# A minibinder against a DUF3293 domain-containing protein

The starting design is a 65-residue minibinder that lays two helices against its target, a DUF3293 domain-containing protein.

Target: MFSDTEIPRETIQAYLETEYFAFDDASMALKIGEPNSKLAALHTAHGVTCSAFITACNPFSQACSAKFNADRQHALARDLENLGLVAIDGMGKHPSNNWPGEASFLVLGLPLDAAKALGTQYGQNAIVWSAADATPQLILLR

Starting design: SRKVEFLLRLLALFTEPERRREFIKDFIYNAEALNISEEEMDEFLSRLPKKEVEQVFEMIRRDEQ

Backbone model:
Amino acid sequence: MFSDTEIPRETIQAYLETEYFAFDDASMALKIGEPNSKLAALHTAHGVTCSAFITACNPFSQACSAKFNADRQHALARDLENLGLVAIDGMGKHPSNNWPGEASFLVLGLPLDAAKALGTQYGQNAIVWSAADATPQLILLR
Amino acid sequence: SRKVEFLLRLLALFTEPERRREFIKDFIYNAEALNISEEEMDEFLSRLPKKEVEQVFEMIRRDEQ
Repeated sequence: MFSDTEIPRETIQAYLETEYFAFDDASMALKIGEPNSKLAALHTAHGVTCSAFITACNPFSQACSAKFNADRQHALARDLENLGLVAIDGMGKHPSNNWPGEASFLVLGLPLDAAKALGTQYGQNAIVWSAADATPQLILLR
Repeated sequence: SRKVEFLLRLLALFTEPERRREFIKDFIYNAEALNISEEEMDEFLSRLPKKEVEQVFEMIRRDEQ
């Protein structure tokens, strides 16, 4: 239930319908609310019990240029490196609307509170976070 | 490269051609953000059917008008 948020309902619905792709050995697509066995195997292989799918692109869901988004993703990558976290390249893409896919990171071992802080730092409306059960959850930041 | 191999494996998940082309287009748009080198992009595109690549670039041109 997301009725207490500043985020428009159609934007939340788009996030729920989005496919969150990770470019790893297993090549996976995550869906909110659907346990993912490839993600679970990835958690086990890296000895972690959680992960976050985060982007710095298009803050506040306002479309920005490819260059602006690239600069922001590079800044996020530097932050993740400085934290010593494993980050796997990814892309969030809605299957049927015309919003461009957004470069993203699947960040292994990032606890929920840290993931929320990082998403907020980059002006995001939401992040996707998975606990040990590897069931991606939509976490609203506004 | 390994990143190209990962992308090709991910593309195999798409059974509907239009969704596959949309993904390729968005990957091209995000290449800088994903740190895809010119060499990696050339490798990726060369591994795709030439007609599919032509169709993706037609989509890009239409978006830019």

The binder's first helix follows the target loop from F23 to S27. Its second crosses the target's strand residues F21, M91 and K93 and reaches a target helix around A70. All structures and binding effects here are computed predictions rather than experimental measurements. Each variant mutates the running best binder, initially the starting design.

## The target's acidic loop and hydrophobic patch

Q: What do R9S and Y29R, one in each helix, do together?

A: The variant is predicted to bind far worse. Binder R9 originally hydrogen-bonds to the backbone of target D25, while binder Y29 only grazes target A66. Serine may be too short to keep that bond, but the variant cannot be placed reliably, and either mutation could be responsible.

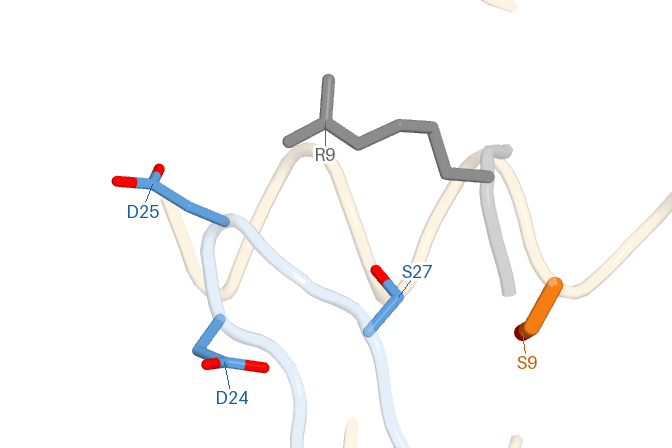
R9S overlaid on the earlier pose, with the old side chain gray, the new one orange and target D24, D25 and S27 blue. Dashes in these pictures mark polar contacts in a single prediction; some don't hold up in repeat predictions, and the text doesn't count them.

Q: How does F27L, in the second helix, fare?

A: Predicted binding is about the same, so the mutation is not kept. The phenylalanine skims target M91, whereas leucine rests against target F23, and binder L34 loses contact with target D89. These small shifts may cancel out.

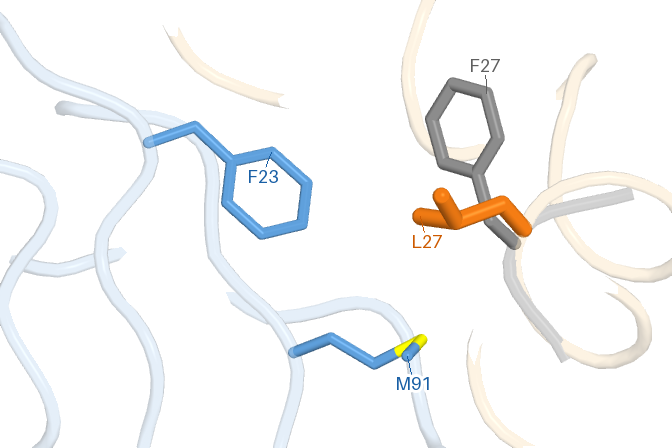
F27L beside target F23 and M91.

## Along the binder's contact helices

Q: What happens with R9T and E32P?

A: This pair is predicted to bind worse. It removes the arginine that bonds to target D25 and a glutamate that lies against target A70, with a backbone hydrogen bond to target H74. Proline could distort the second helix, but no dependable model shows this.

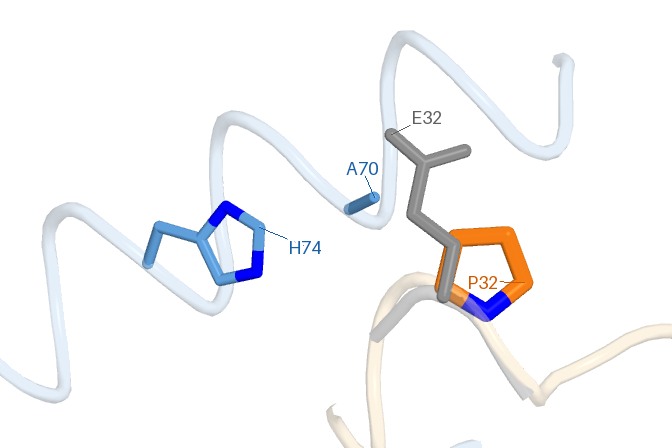
E32P near target A70 and H74.

Q: And R19H with L34F, at opposite ends of the second helix?

A: The variant is predicted to bind worse. Binder R19 normally forms a salt bridge with target E19, and binder L34 nestles among target F23, D89 and A103. Histidine may lose the charge pairing, or phenylalanine may crowd its site; their placement is uncertain.

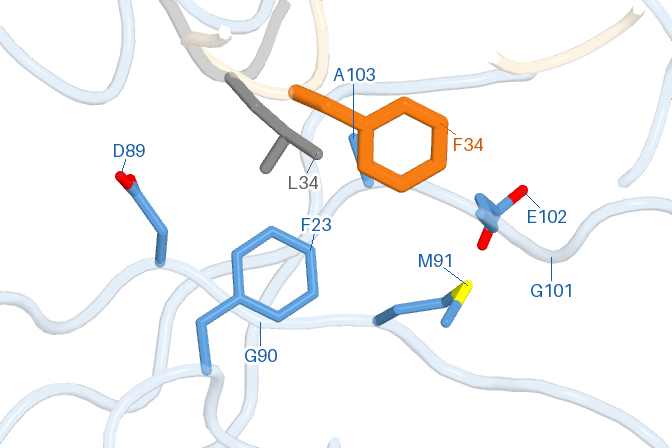
L34F among target F23, D89, M91 and A103.

Q: What does N30D do in the second helix?

A: With this mutation alone, the design is predicted to bind far worse. Binder N30 hydrogen-bonds to the backbone of target G101 and A103. Aspartate has a similar shape but is charged and lacks the amide's hydrogen-bond donor, which may explain why no convincing complex emerges.

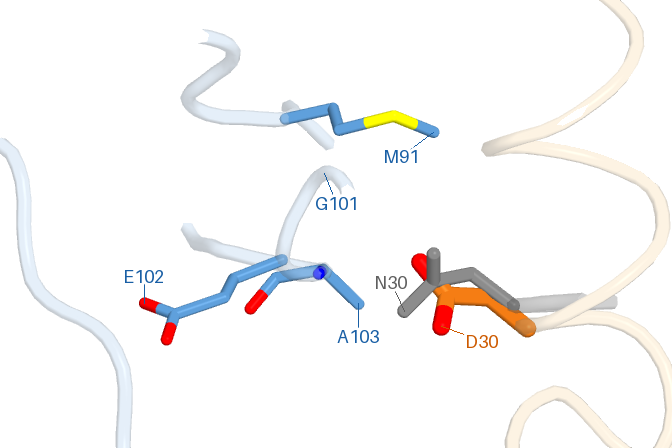
N30D overlaid on the earlier pose, near target G101, E102 and A103.

Q: What about D26W, one turn earlier?

A: It is predicted to bind far worse. Binder D26 fits against target M91 and P100, forms a salt bridge with target K93 and hydrogen-bonds to the backbone of target G101. Bulky, neutral tryptophan probably cannot reproduce this arrangement, and the variant has no clear binding position.

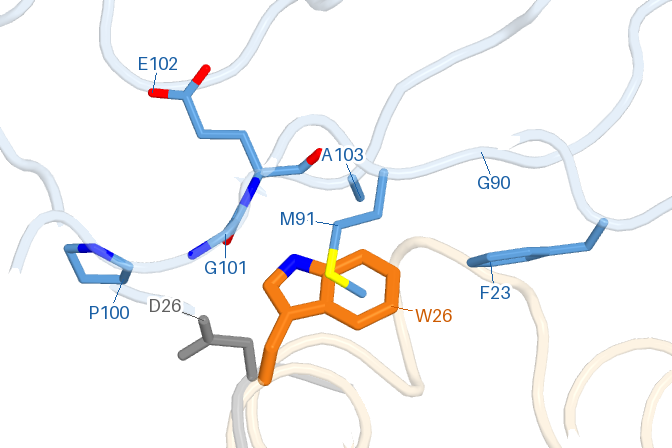
D26W overlaid on the earlier pose, near target M91, P100 and G101.

Q: How do R9A and A33M perform together?

A: This combination is predicted to bind far worse. Alanine cannot make arginine's side-chain bond to target D25, and methionine needs more room where binder A33 meets target A70 and Q73. Either could matter, and the modelled complex is too uncertain to decide.

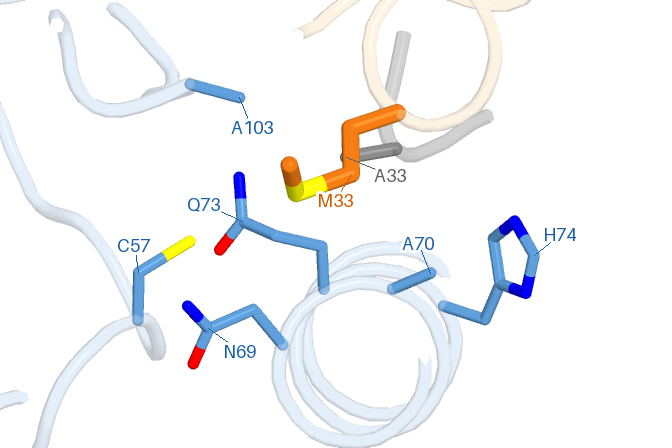
A33M near target A70, Q73 and H74.

Q: What follows from F23I and Y29A, both in the second helix?

A: Predicted binding is essentially unchanged, and neither is retained. Binder F23 lies against target F21, F23 and M91, while isoleucine only brushes target F21 and K93. Binder F27 gains contact with target F23, perhaps compensating. Binder position 29 has only marginal contact with target A66 either way.

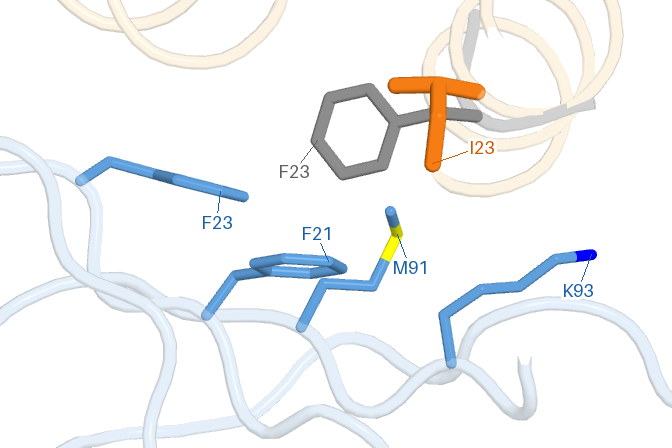
Binder F23I beside target F21, F23, M91 and K93.

Q: What is the effect of R9K with N30H?

A: The variant is predicted to bind far worse. Both original residues hydrogen-bond to the target's backbone. Lysine and histidine can donate such bonds too, so reach and geometry may be the problem, though there is no trustworthy structure to check.

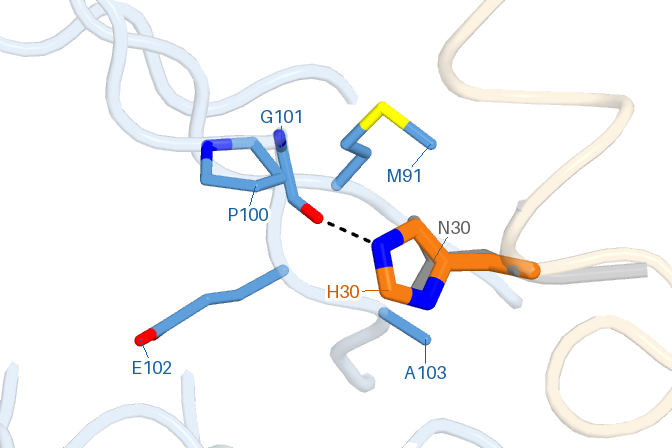
N30H near target G101, E102 and A103.

## The face of the target's strands

Q: How does F27W compare with the running best?

A: It is predicted to bind worse. Binder F27 makes only light contact with target M91. Since leucine is tolerated here, tryptophan may simply be too large, although its own contacts remain unresolved.

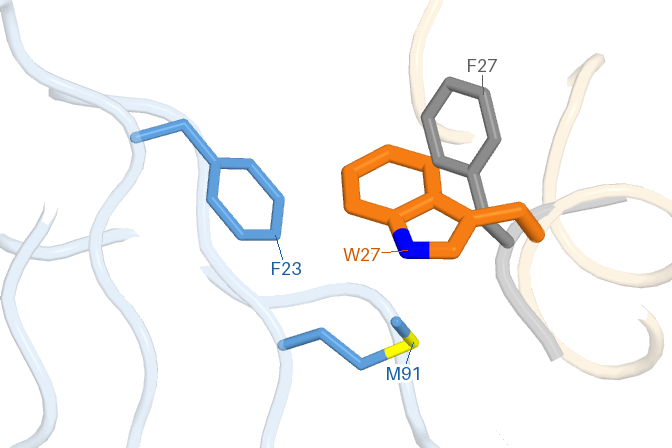
F27W beside target F23 and M91.

Q: What do L10G and E22S, one in each helix, bring?

A: This variant is predicted to bind far better and becomes the running best. Binder L10 presses against target F21, F23 and S27; glycine instead makes a backbone hydrogen bond to that serine. Binder S22 replaces a salt bridge to target K93 with a hydrogen bond.

Binder L13, F23 and F27 gain contacts with target F21, K93 and F23, respectively, while binder L34 leaves target F23. Smaller side chains may let the helices settle differently, but neither mutation can be credited alone.

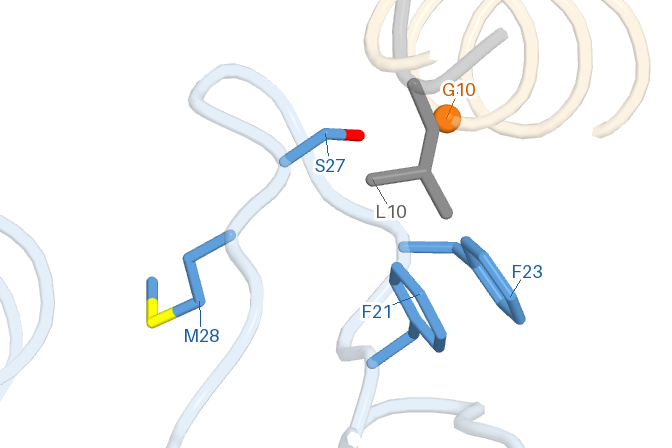
L10G near target F21, F23, S27 and M28.

Q: With G10 and S22 in the binder, what does D26F do?

A: The design is predicted to bind far worse. Phenylalanine cannot supply aspartate's salt bridge to target K93 or its hydrogen bond to target G101, and no reliable fit appears. As with tryptophan, this suggests the site needs a small acidic residue.

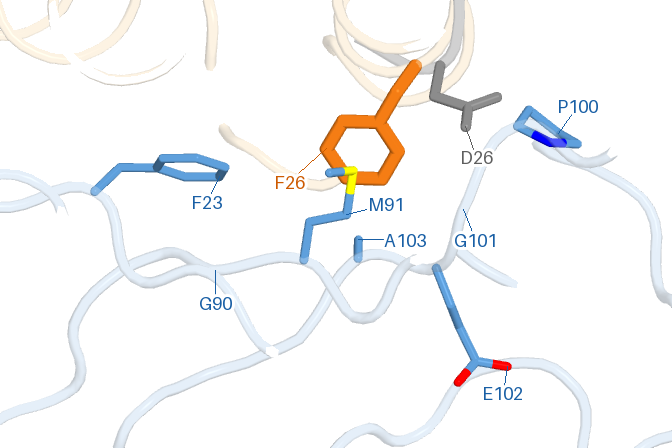
D26F near target M91, P100 and G101.

Q: How about S22Q and A33M, both on the second helix?

A: Together they are predicted to bind far worse. Glutamine loses serine's hydrogen bond to target K93. Methionine extends alanine's contacts to target C57, A66 and N69, but binder Y29 parts from target A66 and P100, and binder E32 loses its salt bridge to target K67. The added bulk may displace its neighbours.

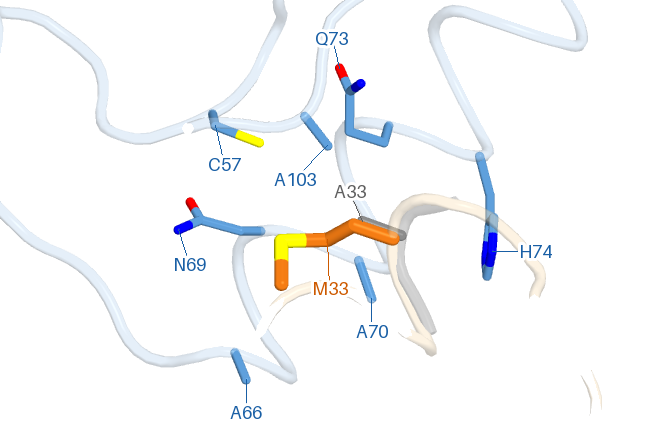
A33M among target C57, A66, N69, A70 and Q73.

Q: What results from R9L with D26R?

A: This variant is predicted to bind far worse. Leucine cannot replace arginine's bond to target D25, and binder R26 would put a positive charge beside target K93, the aspartate's former partner. Repulsion is plausible, but the binding arrangement is uncertain.

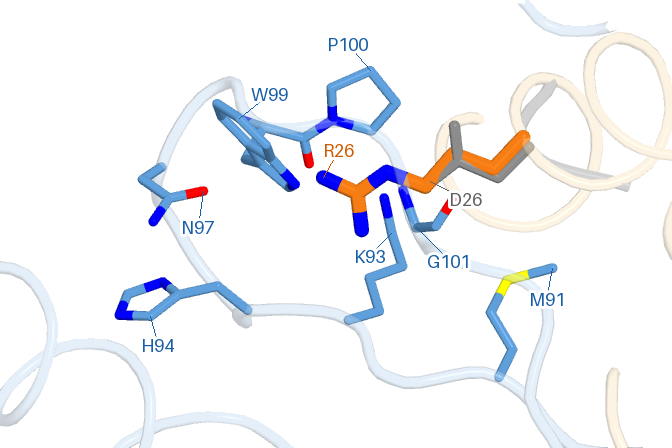
D26R overlaid on the earlier pose, near target M91, K93, P100 and G101.

## The charged rim

Q: What changes with F6G and E32R, one in each helix?

A: Predicted binding stays about level, and the running best stands. Glycine gives up phenylalanine's packing against target F23, D24 and D25 but makes a backbone hydrogen bond to target S27. Binder R32 loses glutamate's salt bridge to target K67 while removing a like-charge encounter with target D71. Gains and losses may balance.

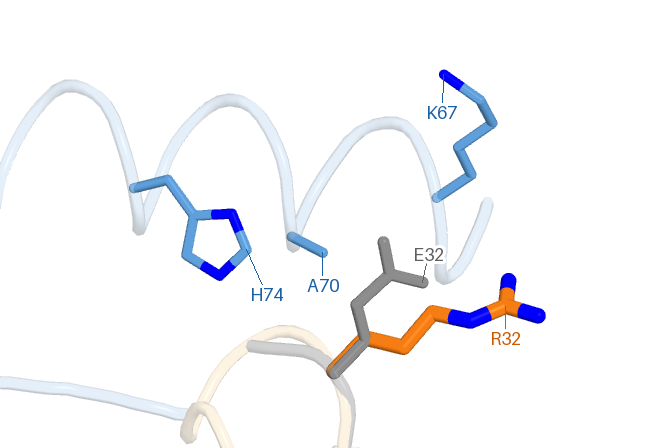
E32R near target K67, A70 and H74.

Q: Where do K3R, in the first helix, and S22R lead?

A: The pair is predicted to bind worse. Binder R3 preserves lysine's salt bridge to target D89. Binder R22 reaches the backbone of target P95 but trades serine's hydrogen bond to target K93 for a nearby like charge, making it the likelier cause.

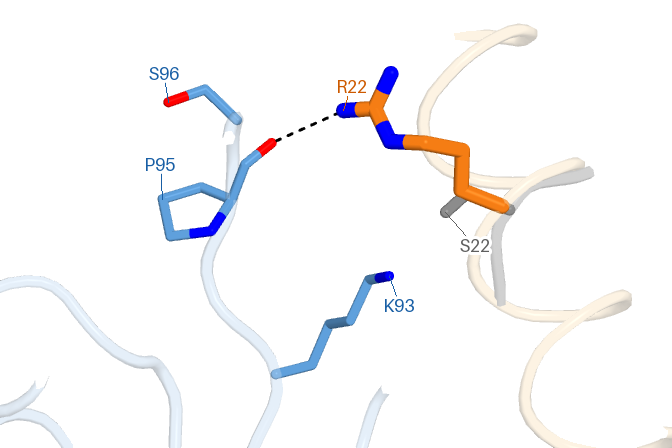
S22R near target K93, P95 and S96.

Q: What does F6R do in the first helix?

A: It is predicted to bind better and is carried forward. Arginine keeps phenylalanine's packing against target F23, D24 and D25, adding a salt bridge to target D25 and a backbone hydrogen bond to target S27. Matching this acidic loop apparently outweighs the lost bridge between binder K3 and target D89.

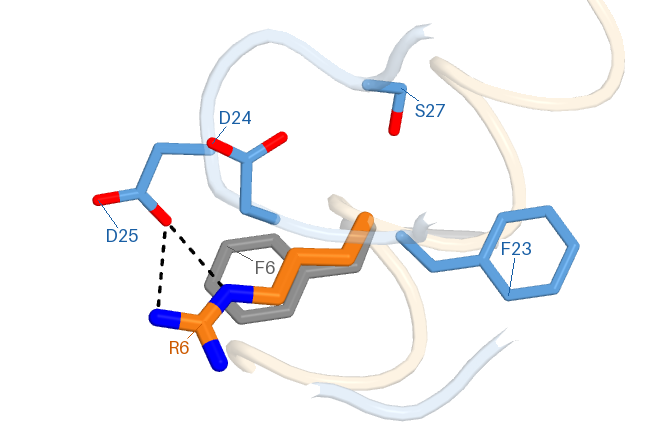
F6R beside target F23, D24, D25 and S27.

Q: How does F14R, in the loop between the helices, fare with F27L?

A: The variant is predicted to bind better, and both mutations join the running best. Binder R14 keeps phenylalanine's contact with target F21 and takes over the salt bridge to target E19 from binder R19. Binder L27 touches target F23 and M91, as its predecessor does. The earlier neutral result for F27L points toward F14R, but it comes from a different background.

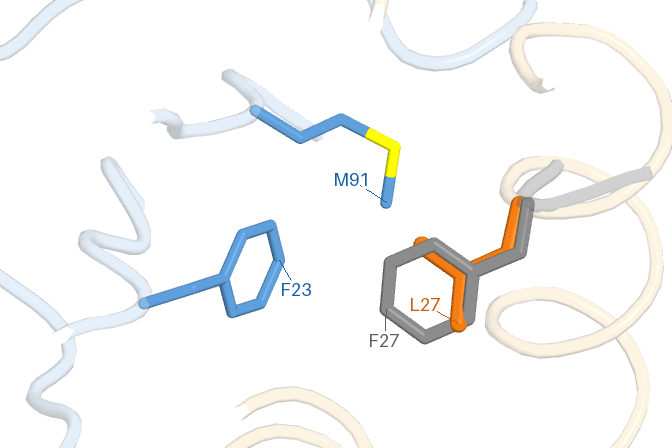
F27L with target F23 and M91.

## The whole interface

The overall best carries F6R, L10G, F14R, E22S and F27L, and is predicted to bind far better than the start, with a confidently modelled interface.

Final design: SRKVERLLRGLALRTEPERRRSFIKDLIYNAEALNISEEEMDEFLSRLPKKEVEQVFEMIRRDEQ

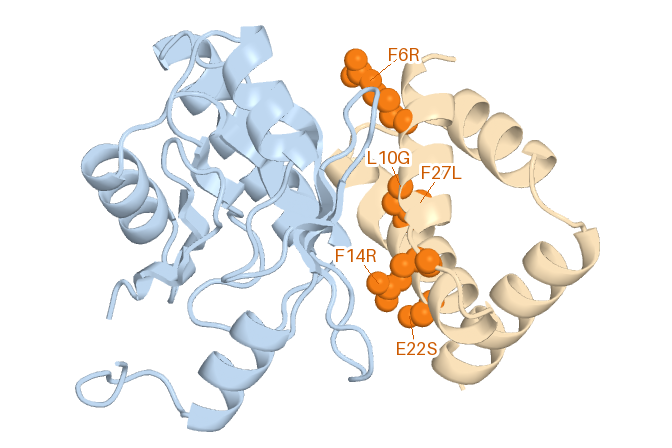
The final complex, with the target pale blue, the binder pale orange and side chains that differ from the start as orange spheres.

The predictions favor two polar anchors on the binder: aspartate at 26 for target K93 and G101, and asparagine at 30 for the backbone of target G101 and A103. Hydrophobic residues at binder positions 7, 13, 23 and 27 cover the patch formed by target F21, F23 and M91. At the rim, arginines at 6 and 14 combine packing with salt bridges to target D25 and E19.

On evidence from paired mutations only, the predictions also favor keeping binder R9 and having small residues at 10, 22 and 33. In the binder, they argue against aromatic residues at 26, aspartate at 30, tryptophan at 27 and, less certainly, positive charge facing target K93.